Nanobody substitutions against a Bacteroidales eCIS core domain-containing protein

Target sequence: MKEEGGAAAYTRGEVVCLGEGLLKKVNTKRLAKLLAHELFHVMTRNNIDFRKSMYKIIGFSILDKEIKFSDDVTERFISNPDVNHYDSYAMLSVDGKQQPCTMVICSDRDYAGGSFFDYVHIGLVPLDDKFSPVMKDGKMLMYKLDDASDFYDKVGRNTGYVINPEECLADNFSIALCGDVKELPNPEIINEIVSTIRNFNVD

Starting nanobody: QVQLQESGGGLVQAGGSLRLSCAASGSIEDFDSVGWYRQAPGKQREFVAISMIYGSFYAGSVKGRFTISRDNAKNTVYLQMNSLEPEDTAVYYCNVDVGGKMYWGQGTQVTVSA

Co-folded model of the target and the binder:
Amino acid sequence: MKEEGGAAAYTRGEVVCLGEGLLKKVNTKRLAKLLAHELFHVMTRNNIDFRKSMYKIIGFSILDKEIKFSDDVTERFISNPDVNHYDSYAMLSVDGKQQPCTMVICSDRDYAGGSFFDYVHIGLVPLDDKFSPVMKDGKMLMYKLDDASDFYDKVGRNTGYVINPEECLADNFSIALCGDVKELPNPEIINEIVSTIRNFNVD
Amino acid sequence: QVQLQESGGGLVQAGGSLRLSCAASGSIEDFDSVGWYRQAPGKQREFVAISMIYGSFYAGSVKGRFTISRDNAKNTVYLQMNSLEPEDTAVYYCNVDVGGKMYWGQGTQVTVSA
């Protein structure tokens, strides 16, 4: 679909530019942050170099291929259509060693009450030298976030929405563009986002 | 107080489709989330789908077959269920989250015959 001459022109090609009007379009702070959050997903979907640059800020690397999981494991996964790739990992300290881990969202099927975020679990799946899930006794290894001593050192604590690197970055991006940056736990993440945006080349 | 009323359940053959609706008494644009859960006979309630401000999430068992959607003008949440299987037989509950408080509908029965 051809974009209109305004904001749509900024998403064409390999680079996405943010118009000053979009950044200042705030009848409410919440609306602006929502738009910025969704803009992040549009930018990462349409520009791999931007995606790689942003993921690097929180210590994540992007693979050239999808990580393959067995069907019966993926039935416990919670899918998010905005994040439809299993192609990223971070080097994390789990089980006494630094190893590449990918993030998954999964649940026990039984609902025991509470909000959606009380129901889902974030898993860290270590990857072997071919970037396939590590198996032990015929089962895929999976660790909890608390099992990785350096997880929050990498993703920070500016947001609790850390279910995967894409969403974590989308929230931080919304804060960088439209949020209150005063007294953030990790202002350095915000600064790196702003610097990356400003130094990103437009052809 | 939010009141929810589900409809659209029924009996369908495997491979068929149904569309569930949930009418809400409040503006669904203002809710933190709207969603669907289900409970099969003799089992605990389980998550099916949720629509939040930041996106939608689906249980792995329904991925690619079910789609949550909403019509804000009608304050109605939908669950389009395609390629139904006997294992989808359950009472389906509409759910909303408003400021951390969960509200539930009465449920609608979906029965999928082989």
């Amino acid at each position: 679909m051809k974009e209109e001459g305004g904001a749509a022109a900024y998403t064409r090609g390999e680079v996405v530019c943010l118009g000053e009007g979009l950044l200042k379009k705030v009848n409410t702070k919440r609306l602006a942050k929502l738009l910025a959050h969704e803009l992040f997903h549009v930018m990462t979907r349409n520009n791999i170099d931007f995606r790689k640059s942003m993921y690097k800020i929180i210590g994540f690397s992007i693979l050239d291929k999808e990580i393959k999981f067995s069907d019966d494991v993926t039935e416990r996964f919670i899918s998010n259509p905005d994040v439809n790739h299993y192609d990223s990992y971070a080097m994390l300290s789990v089980d006494g060693k630094q190893q590449p881990c990918t993030m998954v969202i999964c649940s026990d099927r039984d609902y025991a009450g509470g909000s959606f975020f009380d129901y889902v679990h974030i898993g860290l799946v270590p990857l072997d030298d071919k970037f396939s899930p590590v198996m032990k006794d015929g089962k895929m290894l999976m660790y909890k976030l608390d099992d990785a001593s350096d997880f929050y050192d990498k993703v920070g604590r500016n947001t609790g929405y850390v279910i995967n690197p894409e969403e974590c970055l989308a929230d931080n991006f919304s804060i960088a563009l439209c949020g209150d940056v005063k007294e953030l736990p990790n202002p350095e993440i915000i600064n790196e986002i702003v610097s990356t945006i400003r130094n990103f080349n437009v052809d | 107080q939010v009141q929810l009323q589900e409809s659209g359940g029924g009996l369908v053959q495997a491979g068929g489709s149904l569309r569930l609706s949930c009418a809400a008494s409040g503006s669904i644009e203002d809710f933190d989330s709207v969603g669907w859960y289900r409970q099969a006979p003799g089992k605990q309630r389980e998550f099916v789908a949720i629509s939040m401000i930041y996106g939608s999430f689906y249980a792995g068992s329904v991925k690619g077959r079910f789609t949550i959607s909403r019509d804000n003008a009608k304050n109605t949440v939908y669950l389009q269920m395609n390629s139904l299987e006997p294992e989808d037989t359950a009472v389906y509950y509409c759910n909303v989250d408003v400021g951390g408080k969960m509200y539930w509908g009465q449920g609608t029965q979906v029965t999928v015959s082989a």

The nanobody's CDR2 lay against target helix residues Leu34, His37, Phe116 and Phe117, the Phe77–Pro81 loop, and loop residues Tyr161 and Ile163. Its framework met the target's Arg109–Tyr111 loop. Numbering is sequential along each chain, with no antibody scheme, and all substitutions are in the nanobody. Every structure and binding effect here came from computation rather than experiment.

Trial 1. Y54L, F57Y and A59P altered CDR2, where Tyr54 touched target Leu34, His37 and Tyr161, Phe57 lay among target Ile78, Asn80, Phe116 and Ile163, and Ala59 grazed target Phe77 and Ile78. The variant was predicted to bind much more weakly than the start, which remained the working design. No reliable pose emerged. Proline may have strained the backbone beside the target loop.

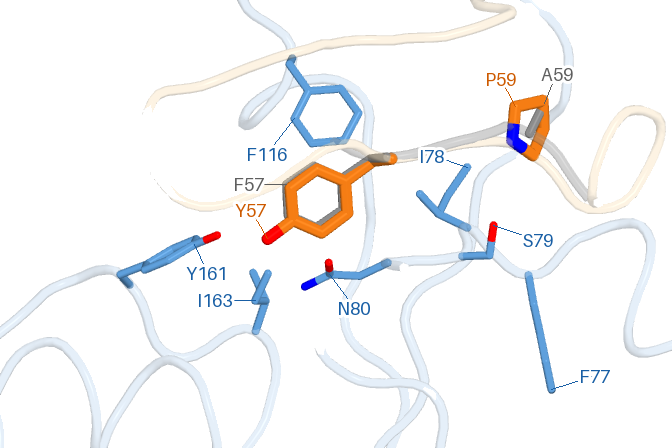
F57Y and A59P overlaid on the earlier pose near target Phe77, Ile78 and Phe116, with old side chains gray, new ones orange and target residues blue. Only one of the repeated predictions is pictured each time, with dashes for its possible hydrogen bonds; the text goes by what most predictions agree on, which may be fewer bonds.

Trial 2. I50L, G55V and S56A replaced Ile50, which touched target Phe116, and two residues that skimmed target Ser79–Asp82. Binding was predicted to be weaker, and the substitutions were dropped. Leu50 still met Phe116 and Ala56 reached target Gly6, but Val55 made only marginal contacts. Nanobody Met52 lost Phe116, which may have outweighed gains elsewhere.

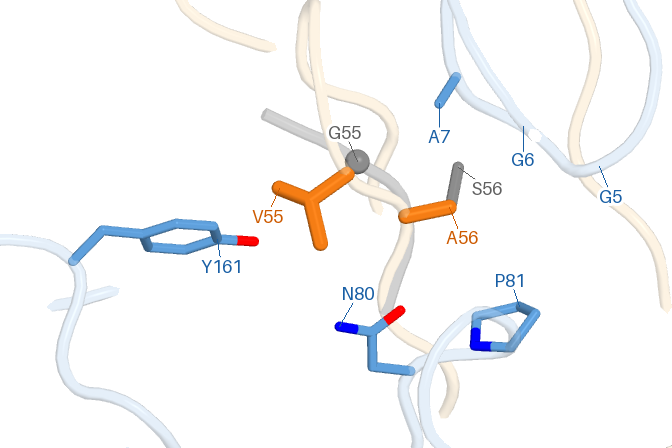
S56A and G55V near target Gly6, Ala7 and Asn80, with the earlier binder overlaid on the new pose.

Trial 3. F57I changed the ring lying between target Ile78 and Phe116, and M102P changed a CDR3 methionine that brushed target Tyr111, Gly114 and Ser115. The pair was predicted to destabilize the complex greatly and was discarded. Its placement was uncertain. Isoleucine may fill a flat ring's space poorly, though the proline could also be responsible.

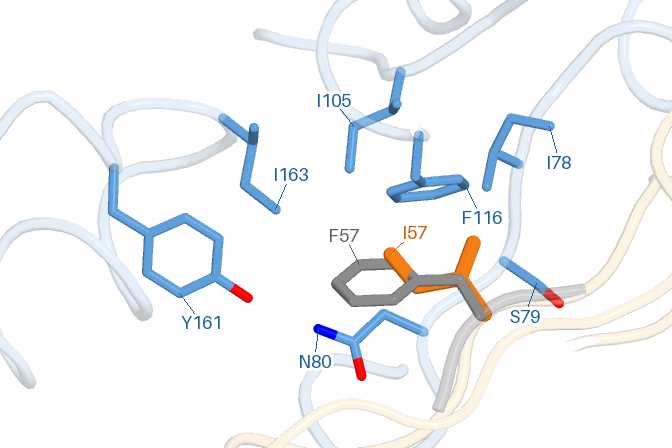
F57I overlaid on the earlier pose near target Ile78, Phe116 and Ile163.

Trial 4. F57I returned with Y58P and M102N. Besides the contacts of Phe57 and Met102, this involved Tyr58, which touched target Pro81 and hydrogen-bonded backbone to backbone with target Ser79. Much weaker binding was predicted, leaving the start in place. No dependable pose was found. Proline lacks a backbone NH and could have disrupted the pairing with Ser79.

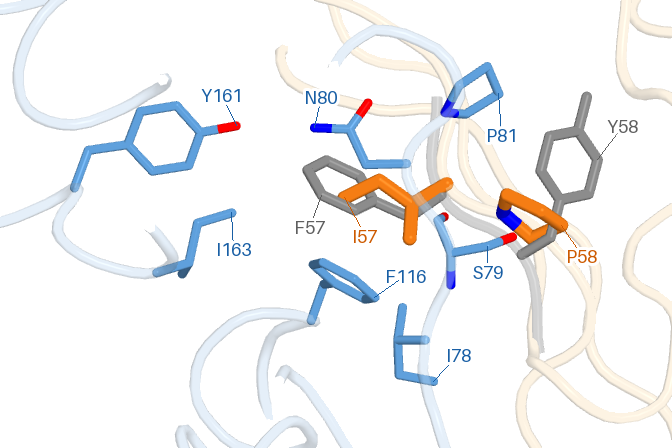
F57I and Y58P overlaid on the earlier pose near target Ile78, Ser79 and Pro81.

Trial 5. F57G removed the ring contacting target Ile78 and Phe116, while A59R lengthened a side chain that just reached target Phe77 and Ile78. This variant was predicted to bind far more weakly and was set aside. It could not be placed with confidence. Glycine probably left a cavity, and arginine may have crowded the loop.

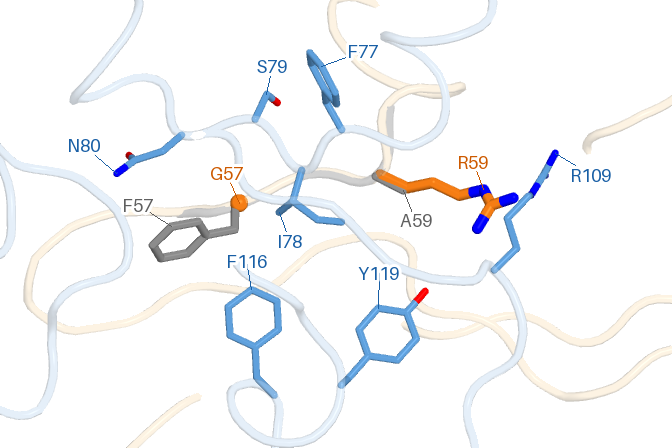
F57G and A59R overlaid on the earlier pose near target Phe77, Ile78 and Phe116.

Trial 6. I53E, S56I and F57Y replaced Ile53 against target Leu34, Ser56 at the edge of target Ser79–Pro81, and Phe57 beside target Phe116. The variant was predicted to bind more tightly and became the working design. Glu53 kept Leu34 and formed a salt bridge with target Arg30, while Ile56 met target Gly5 and Ala7. Tyr57 retained the ring's contacts and added a hydrogen bond to target Tyr161. Any of these could have helped, and the result suggested that F57Y's companions caused the loss in trial 1.

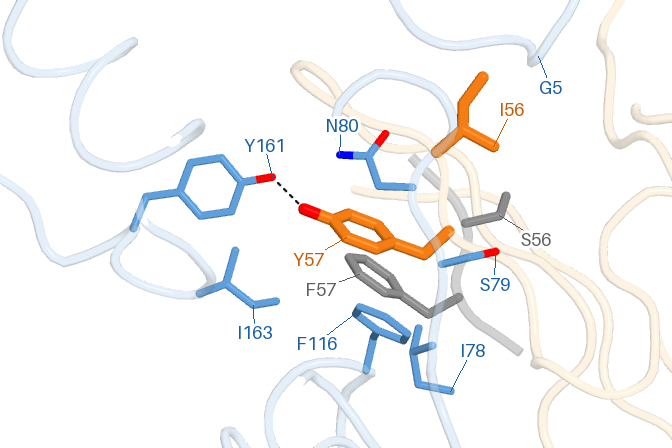
F57Y and S56I near target Gly5, Ile78, Phe116 and Tyr161.

Trial 7. S51Y, E53Y and M102Y introduced three tyrosines. Ser51 had hydrogen-bonded to the backbone of target Gly6, Glu53 had paired with target Arg30, and Met102 had rested on target Gly114 and Ser115. The set was predicted to destabilize the complex severely and was not kept. No trustworthy pose resulted. Tyr53 could not form the salt bridge, and a ring at 51 may have been too bulky.

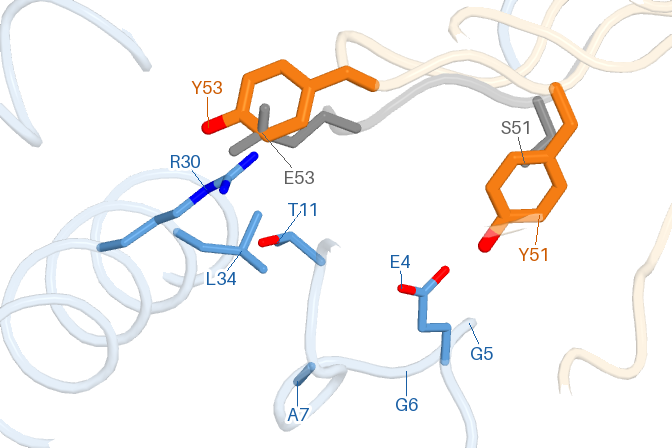
E53Y and S51Y near target Gly6, Arg30 and Leu34.

Trial 8. Y57R and Y58F changed Tyr57, which touched target Ile78 and Phe116 and bonded to Tyr161, and Tyr58, which lay along target Ser79 and Pro81. Predicted binding was far weaker, so the working design stood. The binding mode was unresolved. Since Y58F removed only a hydroxyl, a charge among hydrophobic residues at 57 seemed the likelier cause.

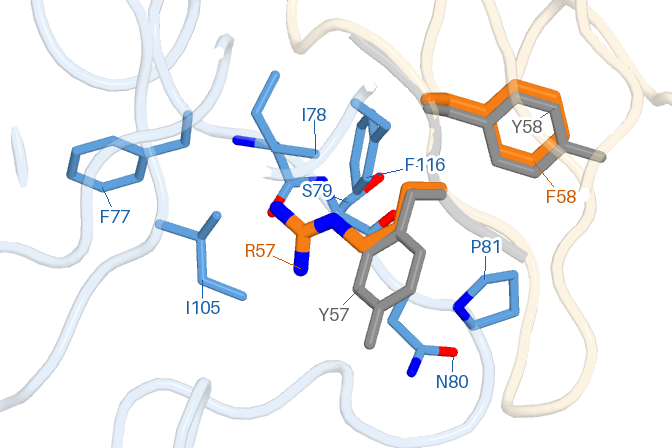
Y57R and Y58F overlaid on the earlier pose near target Ile78, Pro81 and Phe116.

Trial 9. D30S replaced a CDR1 aspartate salt-bridged to target Lys25, and Y58W enlarged the ring beside target Ser79 and Pro81. The variant was predicted to bind much more weakly and was dropped. Trp58 kept the backbone bond and touched both residues, whereas Ser30 hardly reached Lys25. The lost salt bridge may have contributed, but the contacts did not explain so large an effect.

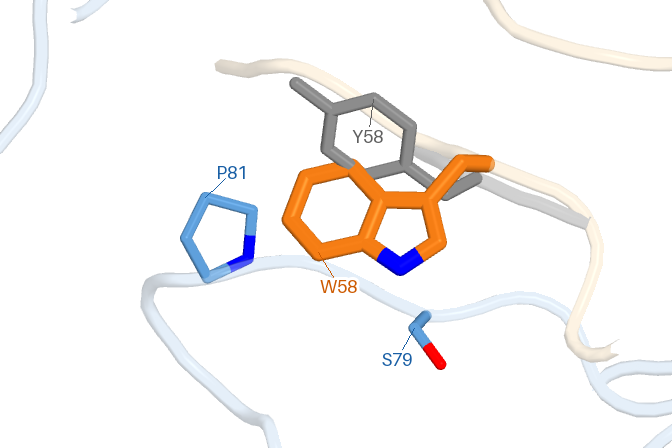
Y58W beside target Ser79 and Pro81.

Trial 10. E29M, D30N and Y57K replaced Glu29, hydrogen-bonded to target Gly21 and Lys25, Asp30, paired with Lys25, and Tyr57, beside target Phe116. They were predicted to destabilize the complex greatly and were discarded. Met29 touched target Leu22, Asn30 had no stable partner, and Lys57 kept Ile78 and Phe116 but bonded to the backbone of target Glu75 instead of Tyr161. The nanobody shifted, losing Gln44's contact with target Asp110 and Arg45's backbone bond to target Tyr111. Several anchors had apparently loosened together.

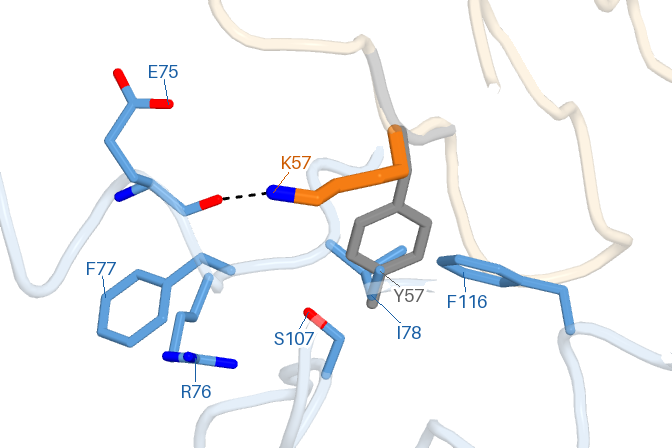
Y57K near target Glu75, Ile78 and Phe116, with the earlier binder overlaid on the new pose.

Trial 11. Y54R replaced the ring against target Leu34 and His37, and A59G trimmed the alanine grazing target Phe77 and Ile78. The pair was predicted to stabilize the complex and joined the working design. Arg54 formed a salt bridge with target Asp171 and lay against target Tyr161, bonding to it through its backbone. Gly59 still made little contact, and nanobody Ser51 and Arg70 lost their bonds to target Gly6. The new charge pair was the likeliest benefit, although it was not tested alone.

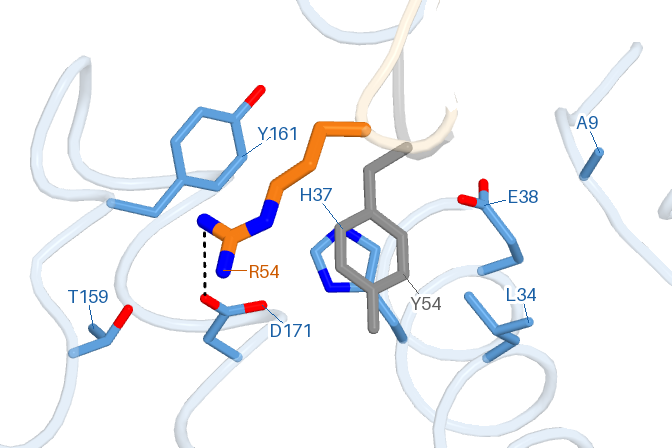
Y54R near target Leu34, His37, Tyr161 and Asp171.

Trial 12. E53K reversed the charge facing target Arg30, Y57K replaced the ring bonded to target Tyr161, and M102V shortened the side chain on target Gly114 and Ser115. Far weaker binding was predicted, and none was carried forward. No credible pose appeared. Lys53 may have repelled Arg30, while Lys57 brought charge into mostly hydrophobic surroundings.

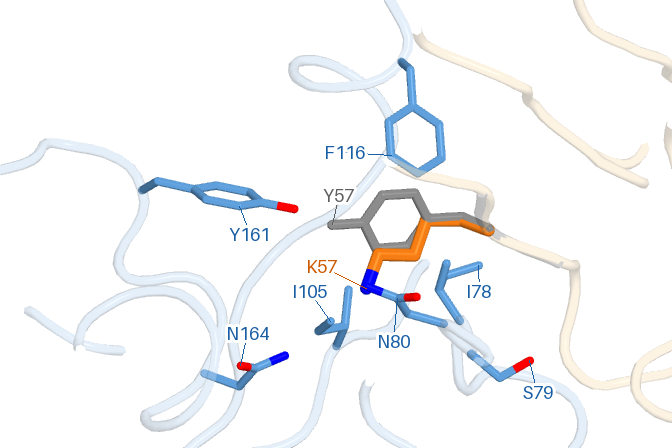
Y57K overlaid on the earlier pose near target Ile78, Phe116 and Tyr161.

Trial 13. M52R replaced the methionine on target Phe116 and Phe117. R54Y and Y57F restored starting residues where Arg54 had paired with target Asp171 and Tyr57 had bonded to target Tyr161. The combination was predicted to destabilize the complex markedly and was rejected. Its pose was indeterminate. The reversions removed groups making polar bonds, but both rings had allowed a pose at the start, which pointed to Arg52 as a poor match for the phenylalanines.

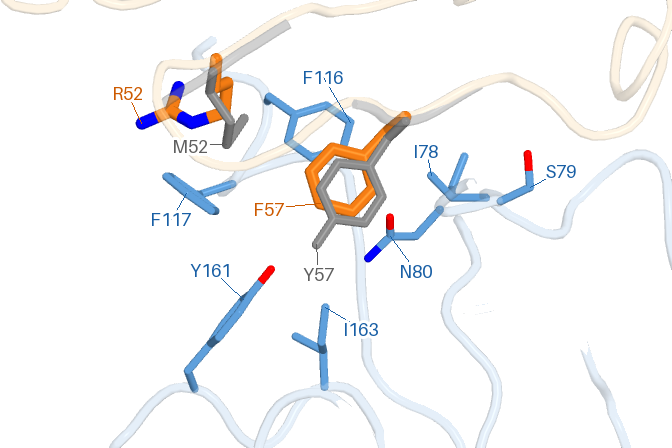
Y57F and M52R near target Phe116, Phe117 and Tyr161.

Trial 14. E53I and R54S replaced the partners of target Arg30 and Asp171. The variant was predicted to bind much more weakly, and the working design was unchanged. Ile53 touched target Ala8, and Ser54 retained only the backbone bond to target Tyr161. New bonds from nanobody Arg70 and Asn72 to target Glu4 apparently could not offset losing both salt bridges.

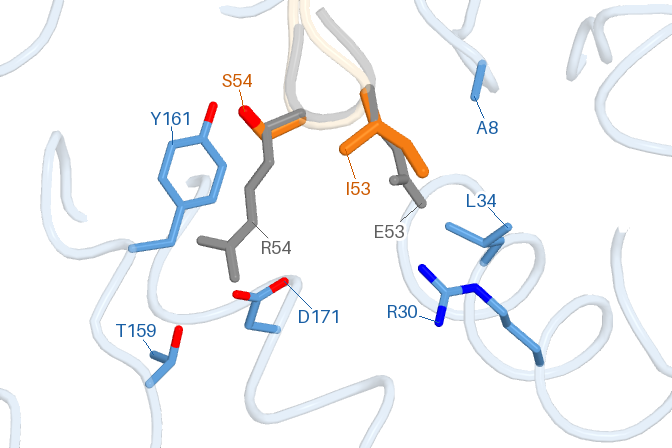
E53I and R54S near target Ala8, Arg30, Tyr161 and Asp171.

Trial 15. I56P replaced an isoleucine that by then only skimmed target Ser79–Pro81, and M102Q replaced the methionine on target Gly114 and Ser115. Tighter binding was predicted, and both substitutions entered the working design. Pro56 sat against target Gly5 and Pro81, Gln102 kept Gly114, and nanobody Ser51 bonded to the backbones of target Gly5 and Gly6. Proline may have stiffened CDR2 in a helpful shape, though glutamine's share was not separated.

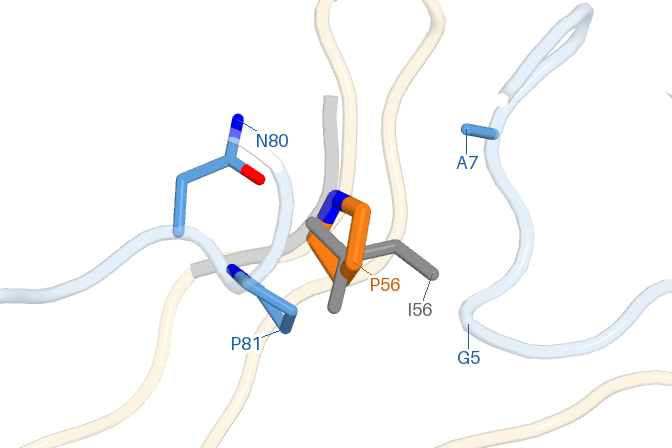
I56P near target Gly5, Ala7 and Pro81.

The trial 15 variant was the best overall. It carried I53E, Y54R, S56P, F57Y, A59G and M102Q, had a confidently modelled interface, and was predicted to bind much more tightly than the start.

Final nanobody: QVQLQESGGGLVQAGGSLRLSCAASGSIEDFDSVGWYRQAPGKQREFVAISMERGPYYGGSVKGRFTISRDNAKNTVYLQMNSLEPEDTAVYYCNVDVGGKQYWGQGTQVTVSA

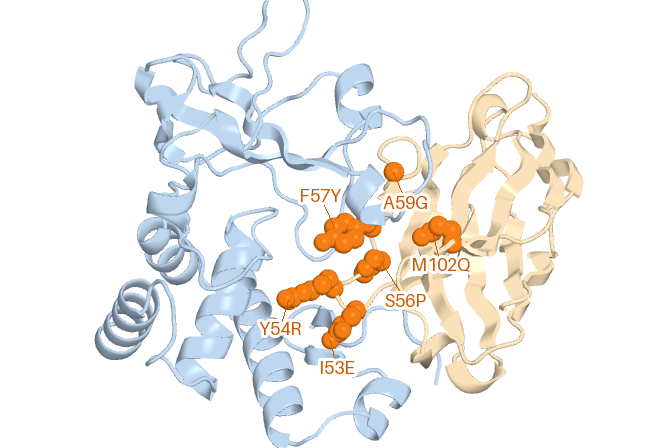
The whole final complex, with the target pale blue, the nanobody pale orange and side chains differing from the start as orange spheres.

The predictions favored a CDR2 with a hydrophobic center and matched charges beside it. Nanobody Phe47, Ile50, Met52 and Tyr57 surrounded target Phe116, with tyrosine at 57 also bonding to target Tyr161. An acid at 53 suited target Arg30, and arginine at 54 suited target Asp171. Small residues were favored at 51 and 59, as was proline at 56. Nanobody Tyr58 and Gly60 paired through their backbones with the target's Phe77–Pro81 loop, while the unvaried Tyr37, Arg45, Glu46 and Trp104 held target Arg109 and Tyr111. Position 102 was peripheral and accepted methionine or glutamine.

The predictions disfavored variants with a nonaromatic residue at 57, arginine at 52, proline at 58 or 59, or loss of the acid at 30 or of the charge pairs at 53 and 54. Because every trial combined substitutions, these preferences for single positions remained inferences.